The starting design is a 92-residue minibinder modelled against the ATP synthase epsilon chain from Alphaproteobacteria. Its second helix lies along a target helix, while its strands reach across to the target's sheet.

The target sequence is MRLRITDPTAIMVDREVAAIRAEDATGSFGILNGHADFLTALDISVVSWRDMDGRAGYCAVRNGILTVSGGNDVSIATREAHVGDDLDELETVVLRGYRERGDAERSGRTAATRLRMRAIRRMVEALQGVPAEIGL

The starting binder is MSAKELVKKVGGISQEVDESNFEEGIRKLVKAIKEKYADNITLKRIEALIGESGEMIVIQYFDNVTIINYKGVFYVVPSEKADEFIEKLKSQ

The two are predicted to dock like this:
């Protein structure tokens, strides 16, 4: 399974992985190879993965959008990404900084993102009746 | 040039969808798509990008048509024009 995490300027992560964990508004979830097509907006959170050697990797994300295509192509487009080896530092220092910045940016942006995800899901349903799990 | 002007130049259409027109906006756009492009279109792939300005671009690829959500507006373009349209959005 391929994981790519991009910000506006660069590819921050591009790896073959065995498993991914991420967090959206409904909580934490996992992705394995063969996952159905999926679209969701990620919380300010740490995305984690296990590579093919079983080693863990971590990336803090802000305003991420996660997509799964073809059962094994996972992409996260995010405004900010911070790759790190220290999960405690990512969760305690990096995410705190992201949340402080997010508090200054107003919560209305989150509601607008939820509306957009709902509209995108509704559009696919109206055109072809795709399973509701796109965008959860 | 705005995304609304650009979509017209590639032969596409646009529809804003917000809380005030959610079901009506979706219904209007689906009707326009089916009249212009095809009935029973199949989603091939969905993709998200963040443009240079930090704006999210969500792209739904179908066979003959590609649907792009940008700043709360749905843009519908012929699939052969989609890459051109998306590249211009990324640089806005």
């Amino acid at each position: 399974m391929r994981l790519r995490i991009t910000d506006p300027t660069a590819i921050m992560v591009d790896r073959e992985v065995a498993a991914i964990r991420a967090e959206d508004a409904t909580g934490s979830f996992g992705i394995l190879n063969g996952h159905a097509d999926f679209l969701t907006a990620l919380d300010i959170s740490v995305v984690s993965w296990r590579d093919m050697d079983g080693r863990a990797g971590y990336c803090a994300v802000r305003n991420g959008i996660l997509t799964v295509s073809g059962g094994n192509d996972v992409s996260i487009a995010t405004r900010e990404a911070h790759v790190g080896d220290d999960l405690d530092e990512l969760e305690t220092v990096v995410l705190r900084g992201y949340r402080e910045r997010g508090d200054a940016e107003r919560s209305g942006r989150t509601a607008a993102t939820r509306l957009r995800m709902r509209a995108i899901r509704r559009m696919v349903e109206a055109l072809q009746g795709v399973p509701a799990e796109i965008g959860l | 040039m705005s995304a609304k002007e650009l979509v017209k130049k590639v032969g596409g259409i646009s529809q804003e969808v917000d809380e005030s027109n959610f079901e009506e906006g979706i219904r209007k756009l689906v009707k326009a798509i089916k009249e212009k492009y095809a009935d029973n279109i199949t989603l091939k792939r969905i993709e998200a990008l963040i443009g240079e300005s930090g704006e999210m671009i969500v792209i739904q690829y179908f066979d003959n048509v590609t649907i792009i959500n940008y700043k709360g507006v749905f843009y519908v373009v012929p699939s052969e024009k989609a890459d051109e349209f998306i590249e211009k959005l990324k640089s806005q």

Binder residues F22, I26, V30 and I33 cover the target helix from L115 to L127. Binder strands 2 and 3 meet the target's L39, I65 and A77, and strand 4 reaches its R116. Every structure and binding outcome here comes from computation, not experiment. We compare each variant with the working design, the best so far, and substitutions are always in the binder.

We begin with N69W+K71W+G72W, and predicted affinity is much lower. On strand 4, N69 hydrogen-bonds to target R116 and rests against I120. W69 only packs against R116, and although W71 in the adjoining loop adds a backbone hydrogen bond, W72 hardly makes contact. Bulk seems a poor replacement for the small polar side chain.

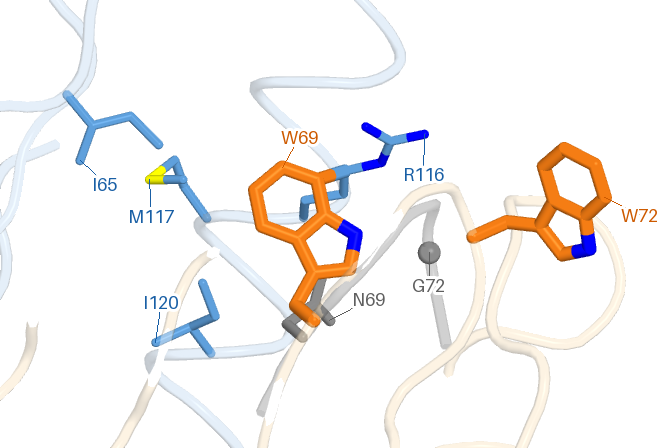
N69W and G72W near target R116 and I120, with old side chains gray, new ones orange and target residues blue. Throughout, dashed lines are the polar contacts of just the one model drawn; the discussion ignores those that don't recur across predictions.

K34E+I50D+N69K also makes the modelled interaction far weaker, with no reliable bound structure. I50, on strand 2, had covered target P8, A77 and T78. An aspartate in that largely nonpolar patch, or a lysine beside positive R116, could each be costly. K34 had only grazed the target helix.

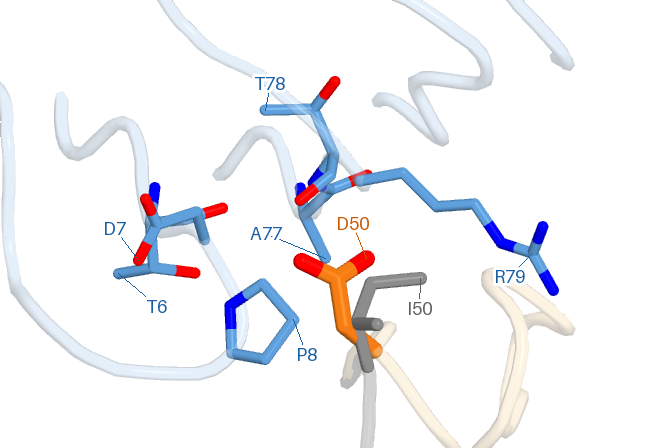
I50D, laid onto the earlier design's pose, near target P8, A77 and T78.

With I50D+G54D+M56R, predicted affinity again falls steeply, and the model cannot place the binder with confidence. On strand 3, G54 had a backbone hydrogen bond to target R79, and M56 lay against I65 and R116. Burying charges here is plausibly the trouble, though we cannot single one out.

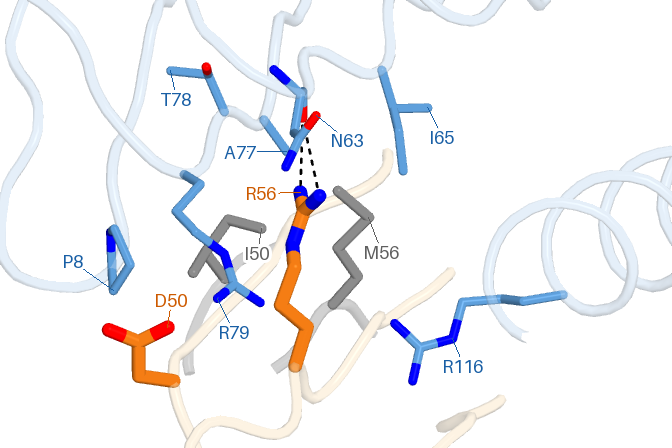
M56R and I50D among target P8, I65, A77 and R116.

For E19W+F74Y, the modelled interaction gets weaker. The loop tryptophan gains packing on target L115, R116 and A119. On strand 5, however, F74 had touched A119, I120 and M123, and tyrosine keeps only M123. Its hydroxyl may sit poorly on this nonpolar surface.

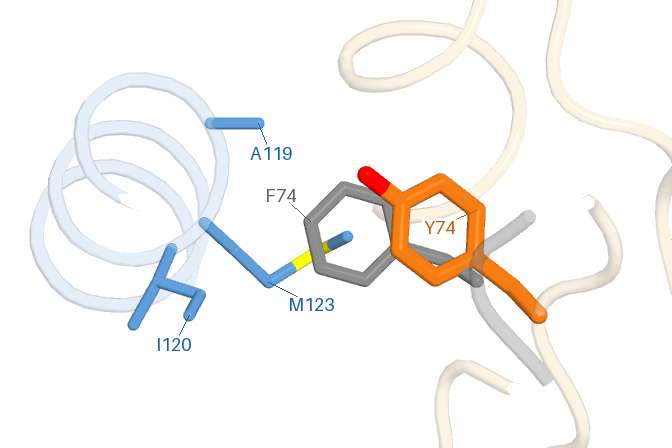
F74Y beside target A119, I120 and M123.

T42R+E47K+I59L leaves predicted affinity about the same. Before and after, binder positions 42 and 47 just brush target Q128 and T67, respectively, and 59 makes no lasting contact.

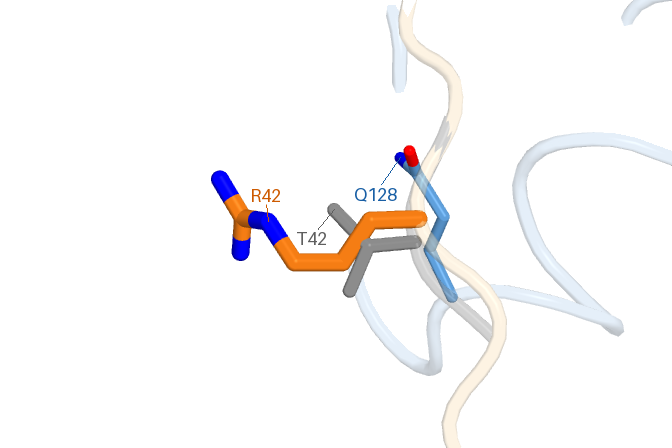
T42R next to target Q128.

M56I, on its own, gives higher predicted affinity. Isoleucine keeps the contact with target I65 and the backbone hydrogen bond to R116, while trading packing on R116 for A77. Its branched side chain suits a strand and may fit the target's sheet more snugly. Elsewhere, binder K34 and I41 gain hydrogen bonds to the backbone of target A126 and L127. M56I enters the working design.

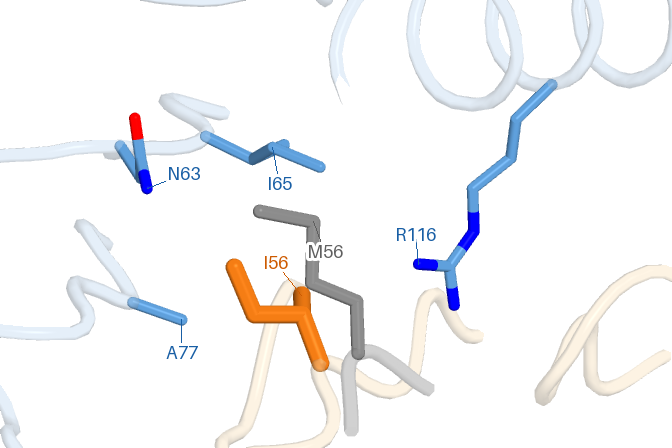
M56I among target N63, I65, A77 and R116.

Next comes E47D+I50V, and the modelled interaction gets stronger. Valine stays against target T6, D7, P8 and A77 but releases T78 and R79. D47 lacks the salt bridge to target R4 that E47 makes in the working design, and binder G54 loses its bond to R79. The contacts do not explain the gain, but both substitutions are carried forward.

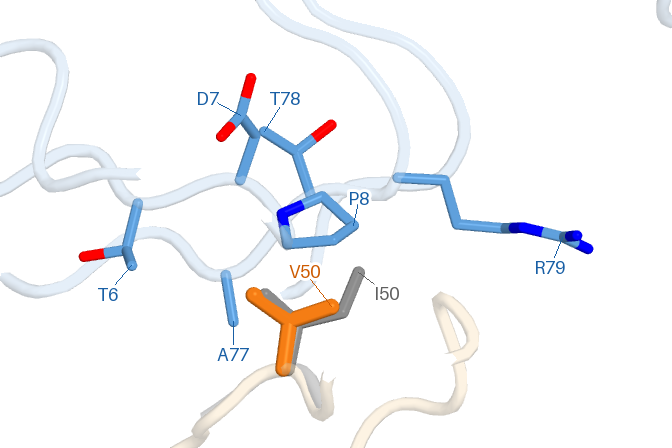
I50V near target T6, D7, P8 and A77.

Predicted affinity is lower with I33F+D47S. Phenylalanine meets target L127 as isoleucine did, and position 47 remains marginal. Along the binder helix, I26 loses target M123 and K34 loses its bond to A126, so the larger ring may be nudging the helices apart.

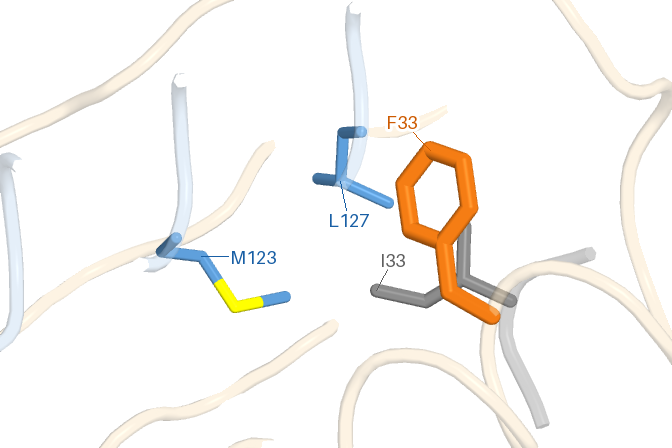
I33F beside target M123 and L127.

L43V+I56V+N69K brings a large drop in predicted affinity, and no dependable binding arrangement emerges. The valines shorten side chains that covered target V124, I65 and A77. Lysine again replaces a hydrogen-bonding partner of R116 with a like charge, which makes it a suspect, though it never appears alone.

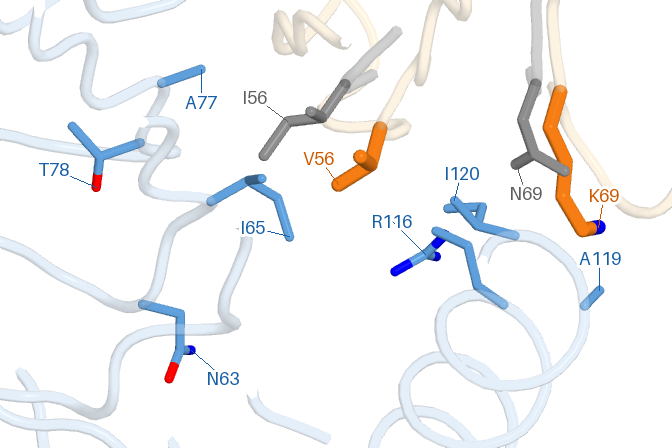
I56V and N69K near target I65, A77, R116 and I120.

R45H+I46M+V50M, all on strand 2, weakens the modelled interaction. Histidine turns a salt bridge with target D73 into a hydrogen bond. M46 spreads from target L39 onto D37, F38 and T67, and M50 exchanges T6 for T78. Meanwhile, binder I26 and V30 lose M123, suggesting that extra reach on the sheet costs packing on the helix.

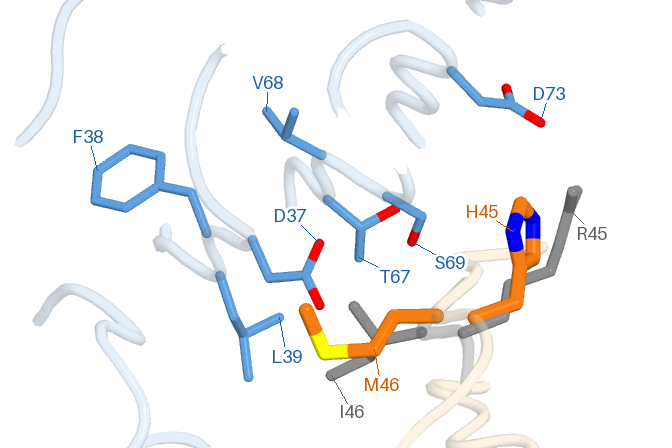
I46M and R45H near target D37, F38, L39, T67 and D73.

With E23Q alone, predicted affinity is essentially unchanged. The binder helix gives up its salt bridge to target R122, so that charge pair apparently contributes little.

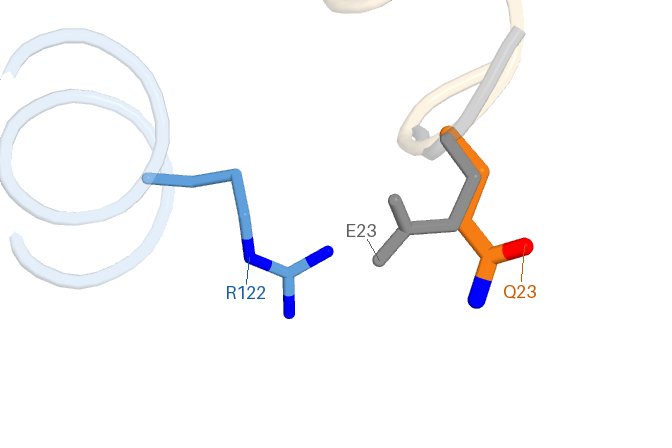
E23Q beside target R122.

E19L+F22Y+R45V lowers predicted affinity. L19 adds a contact with target A112, but Y22, on the binder helix, loses the L115 contact that phenylalanine made. V45 gives up the salt bridge to target D73 and scarcely reaches S69. Either loss could contribute.

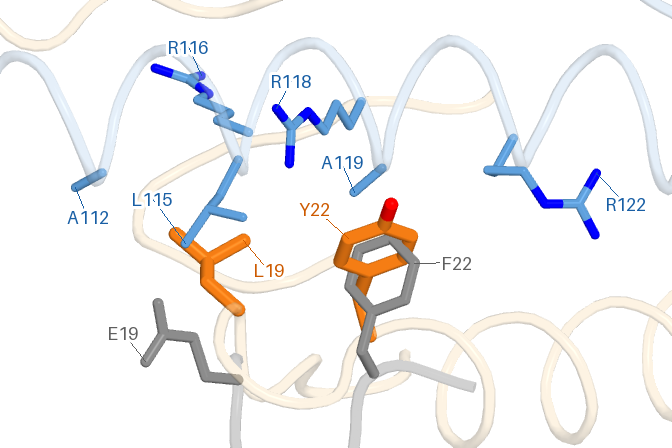
F22Y and E19L near target A112, L115, R118, A119 and R122.

The modelled interaction gets much weaker with F22N+A48Q. F22 had spanned target L115, R118, A119 and R122, whereas asparagine reaches only A119. On strand 2, Q48 adds hydrogen bonds to target I65 and S75 where alanine simply sat against I65. Those bonds probably cannot repay the lost aromatic packing, and the longer side chain may itself crowd the sheet.

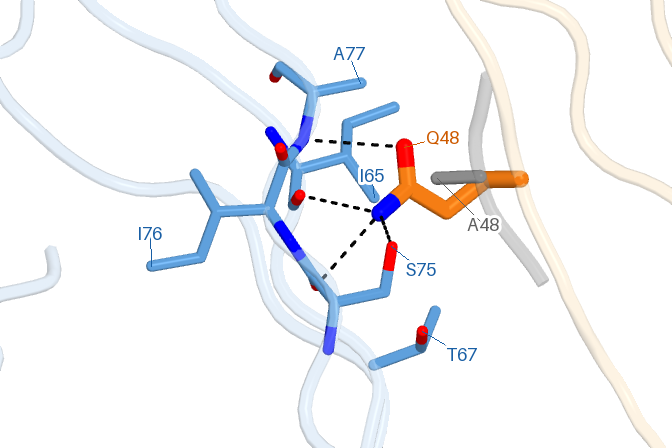
A48Q among target I65, T67, S75 and A77.

E52F makes no real difference to predicted affinity. Either side chain only skims target P8 from this loop, so the ring finds little to cover.

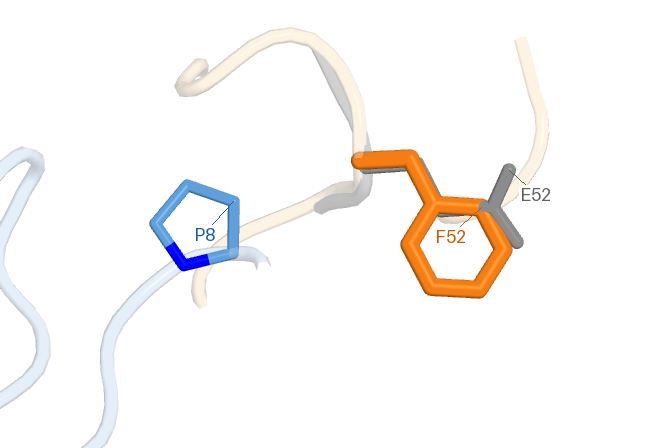
E52F near target P8.

For V30A+R45M+I56S, the modelled interaction holds roughly steady. A30 keeps target A126 but loses M123 and L127, and M45 loses the salt bridge to D73. S56 trades packing on I65 and A77 for another hydrogen bond to R116. That bond, with new packing by binder K34 on L127, may offset the losses.

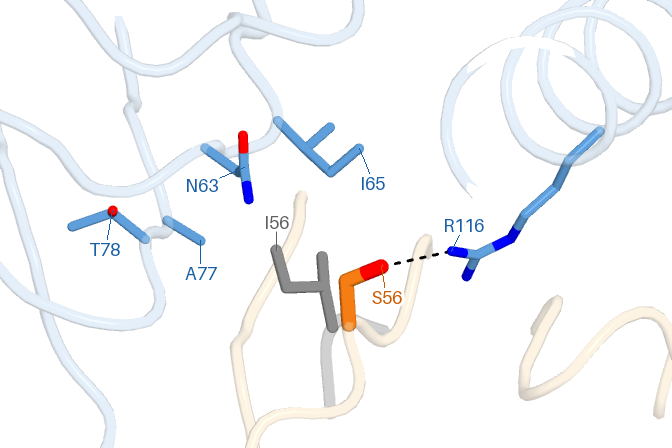
I56S near target I65, A77 and R116.

I46L+Q60Y gives much lower predicted affinity. Leucine moves from target L39 to T67 and keeps the backbone hydrogen bond to S69. On strand 3, tyrosine meets target I120 as glutamine did, but binder I26 and V30 lose R122 and L127, respectively. The rigid ring may disturb how the helices meet.

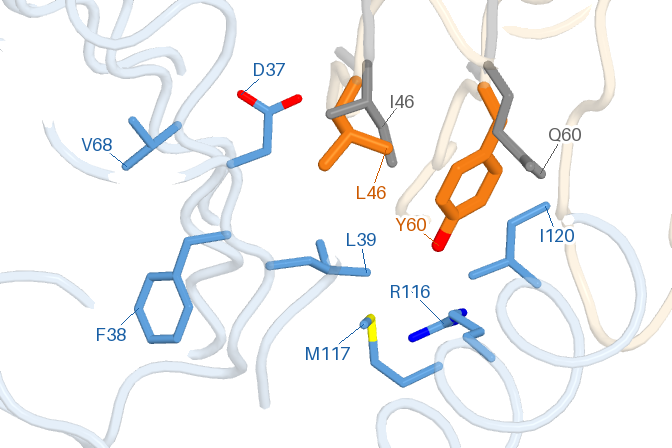
I46L and Q60Y near target F38, L39, R116 and I120.

With I41L+I46L+Q60M, predicted affinity is higher. Loop residue L41 preserves the packing and backbone hydrogen bond with target L127, and L46 again shifts to T67. Flexible, nonpolar M60 covers target M123 as well as I120, and binder D47 gains bonds to R4 and S75. Since I46L is shared with the previous variant, tyrosine looks the likelier liability there, although I41L also differs. All three substitutions are kept.

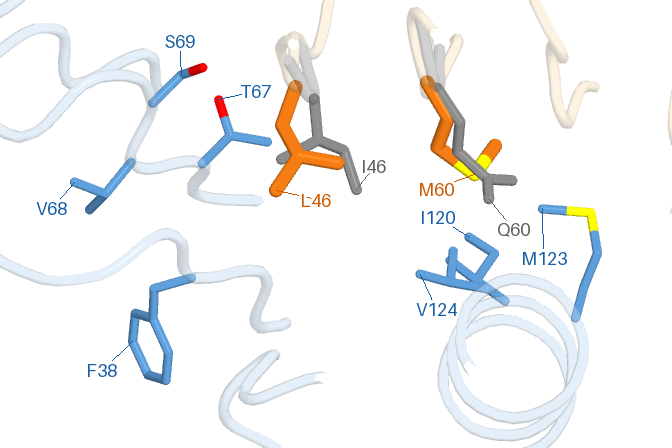
I46L and Q60M near target T67, S69, I120 and M123.

That gives us the best design overall, I41L+I46L+E47D+I50V+M56I+Q60M, with a confidently modelled interface and far higher predicted affinity than the start.

Its sequence is MSAKELVKKVGGISQEVDESNFEEGIRKLVKAIKEKYADNLTLKRLDALVGESGEIIVIMYFDNVTIINYKGVFYVVPSEKADEFIEKLKSQ

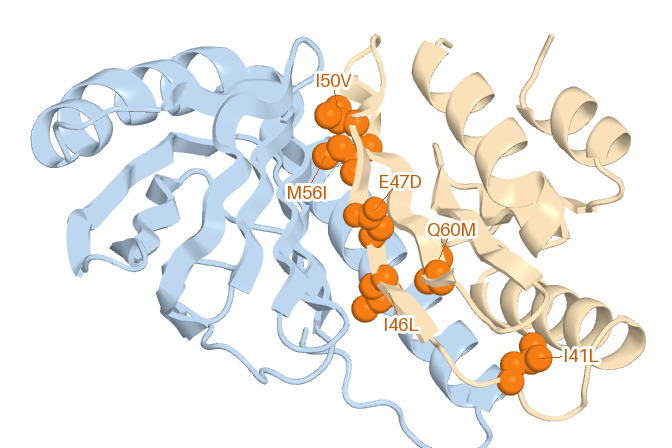
The final complex, with the target pale blue, the binder pale orange and side chains that differ from the start as orange spheres.

So what does this target want? On its helix, the predictions favor nonpolar cover from L115 to L127: phenylalanine at binder positions 22 and 74, aliphatic side chains at 26, 30, 33 and 41, and methionine at 60. On its sheet, they favor compact residues, with alanine at 48, valine at 50 and isoleucine at 56, although serine at 56 is tolerated in one combination. Leucine at 46 retains the backbone bond to target S69, and asparagine at 69 is worth keeping for its hydrogen bonds to R116.

The predictions argue against charges at binder positions 50, 56 and 69, new rings at 33, 60 and 69, and polar groups at 22 and 74, though all that evidence comes from combined substitutions. The salt bridge from 23 and the loop side chain at 52 appear to matter little. Above all, they favor designs that fit the target's sheet while staying seated on its helix.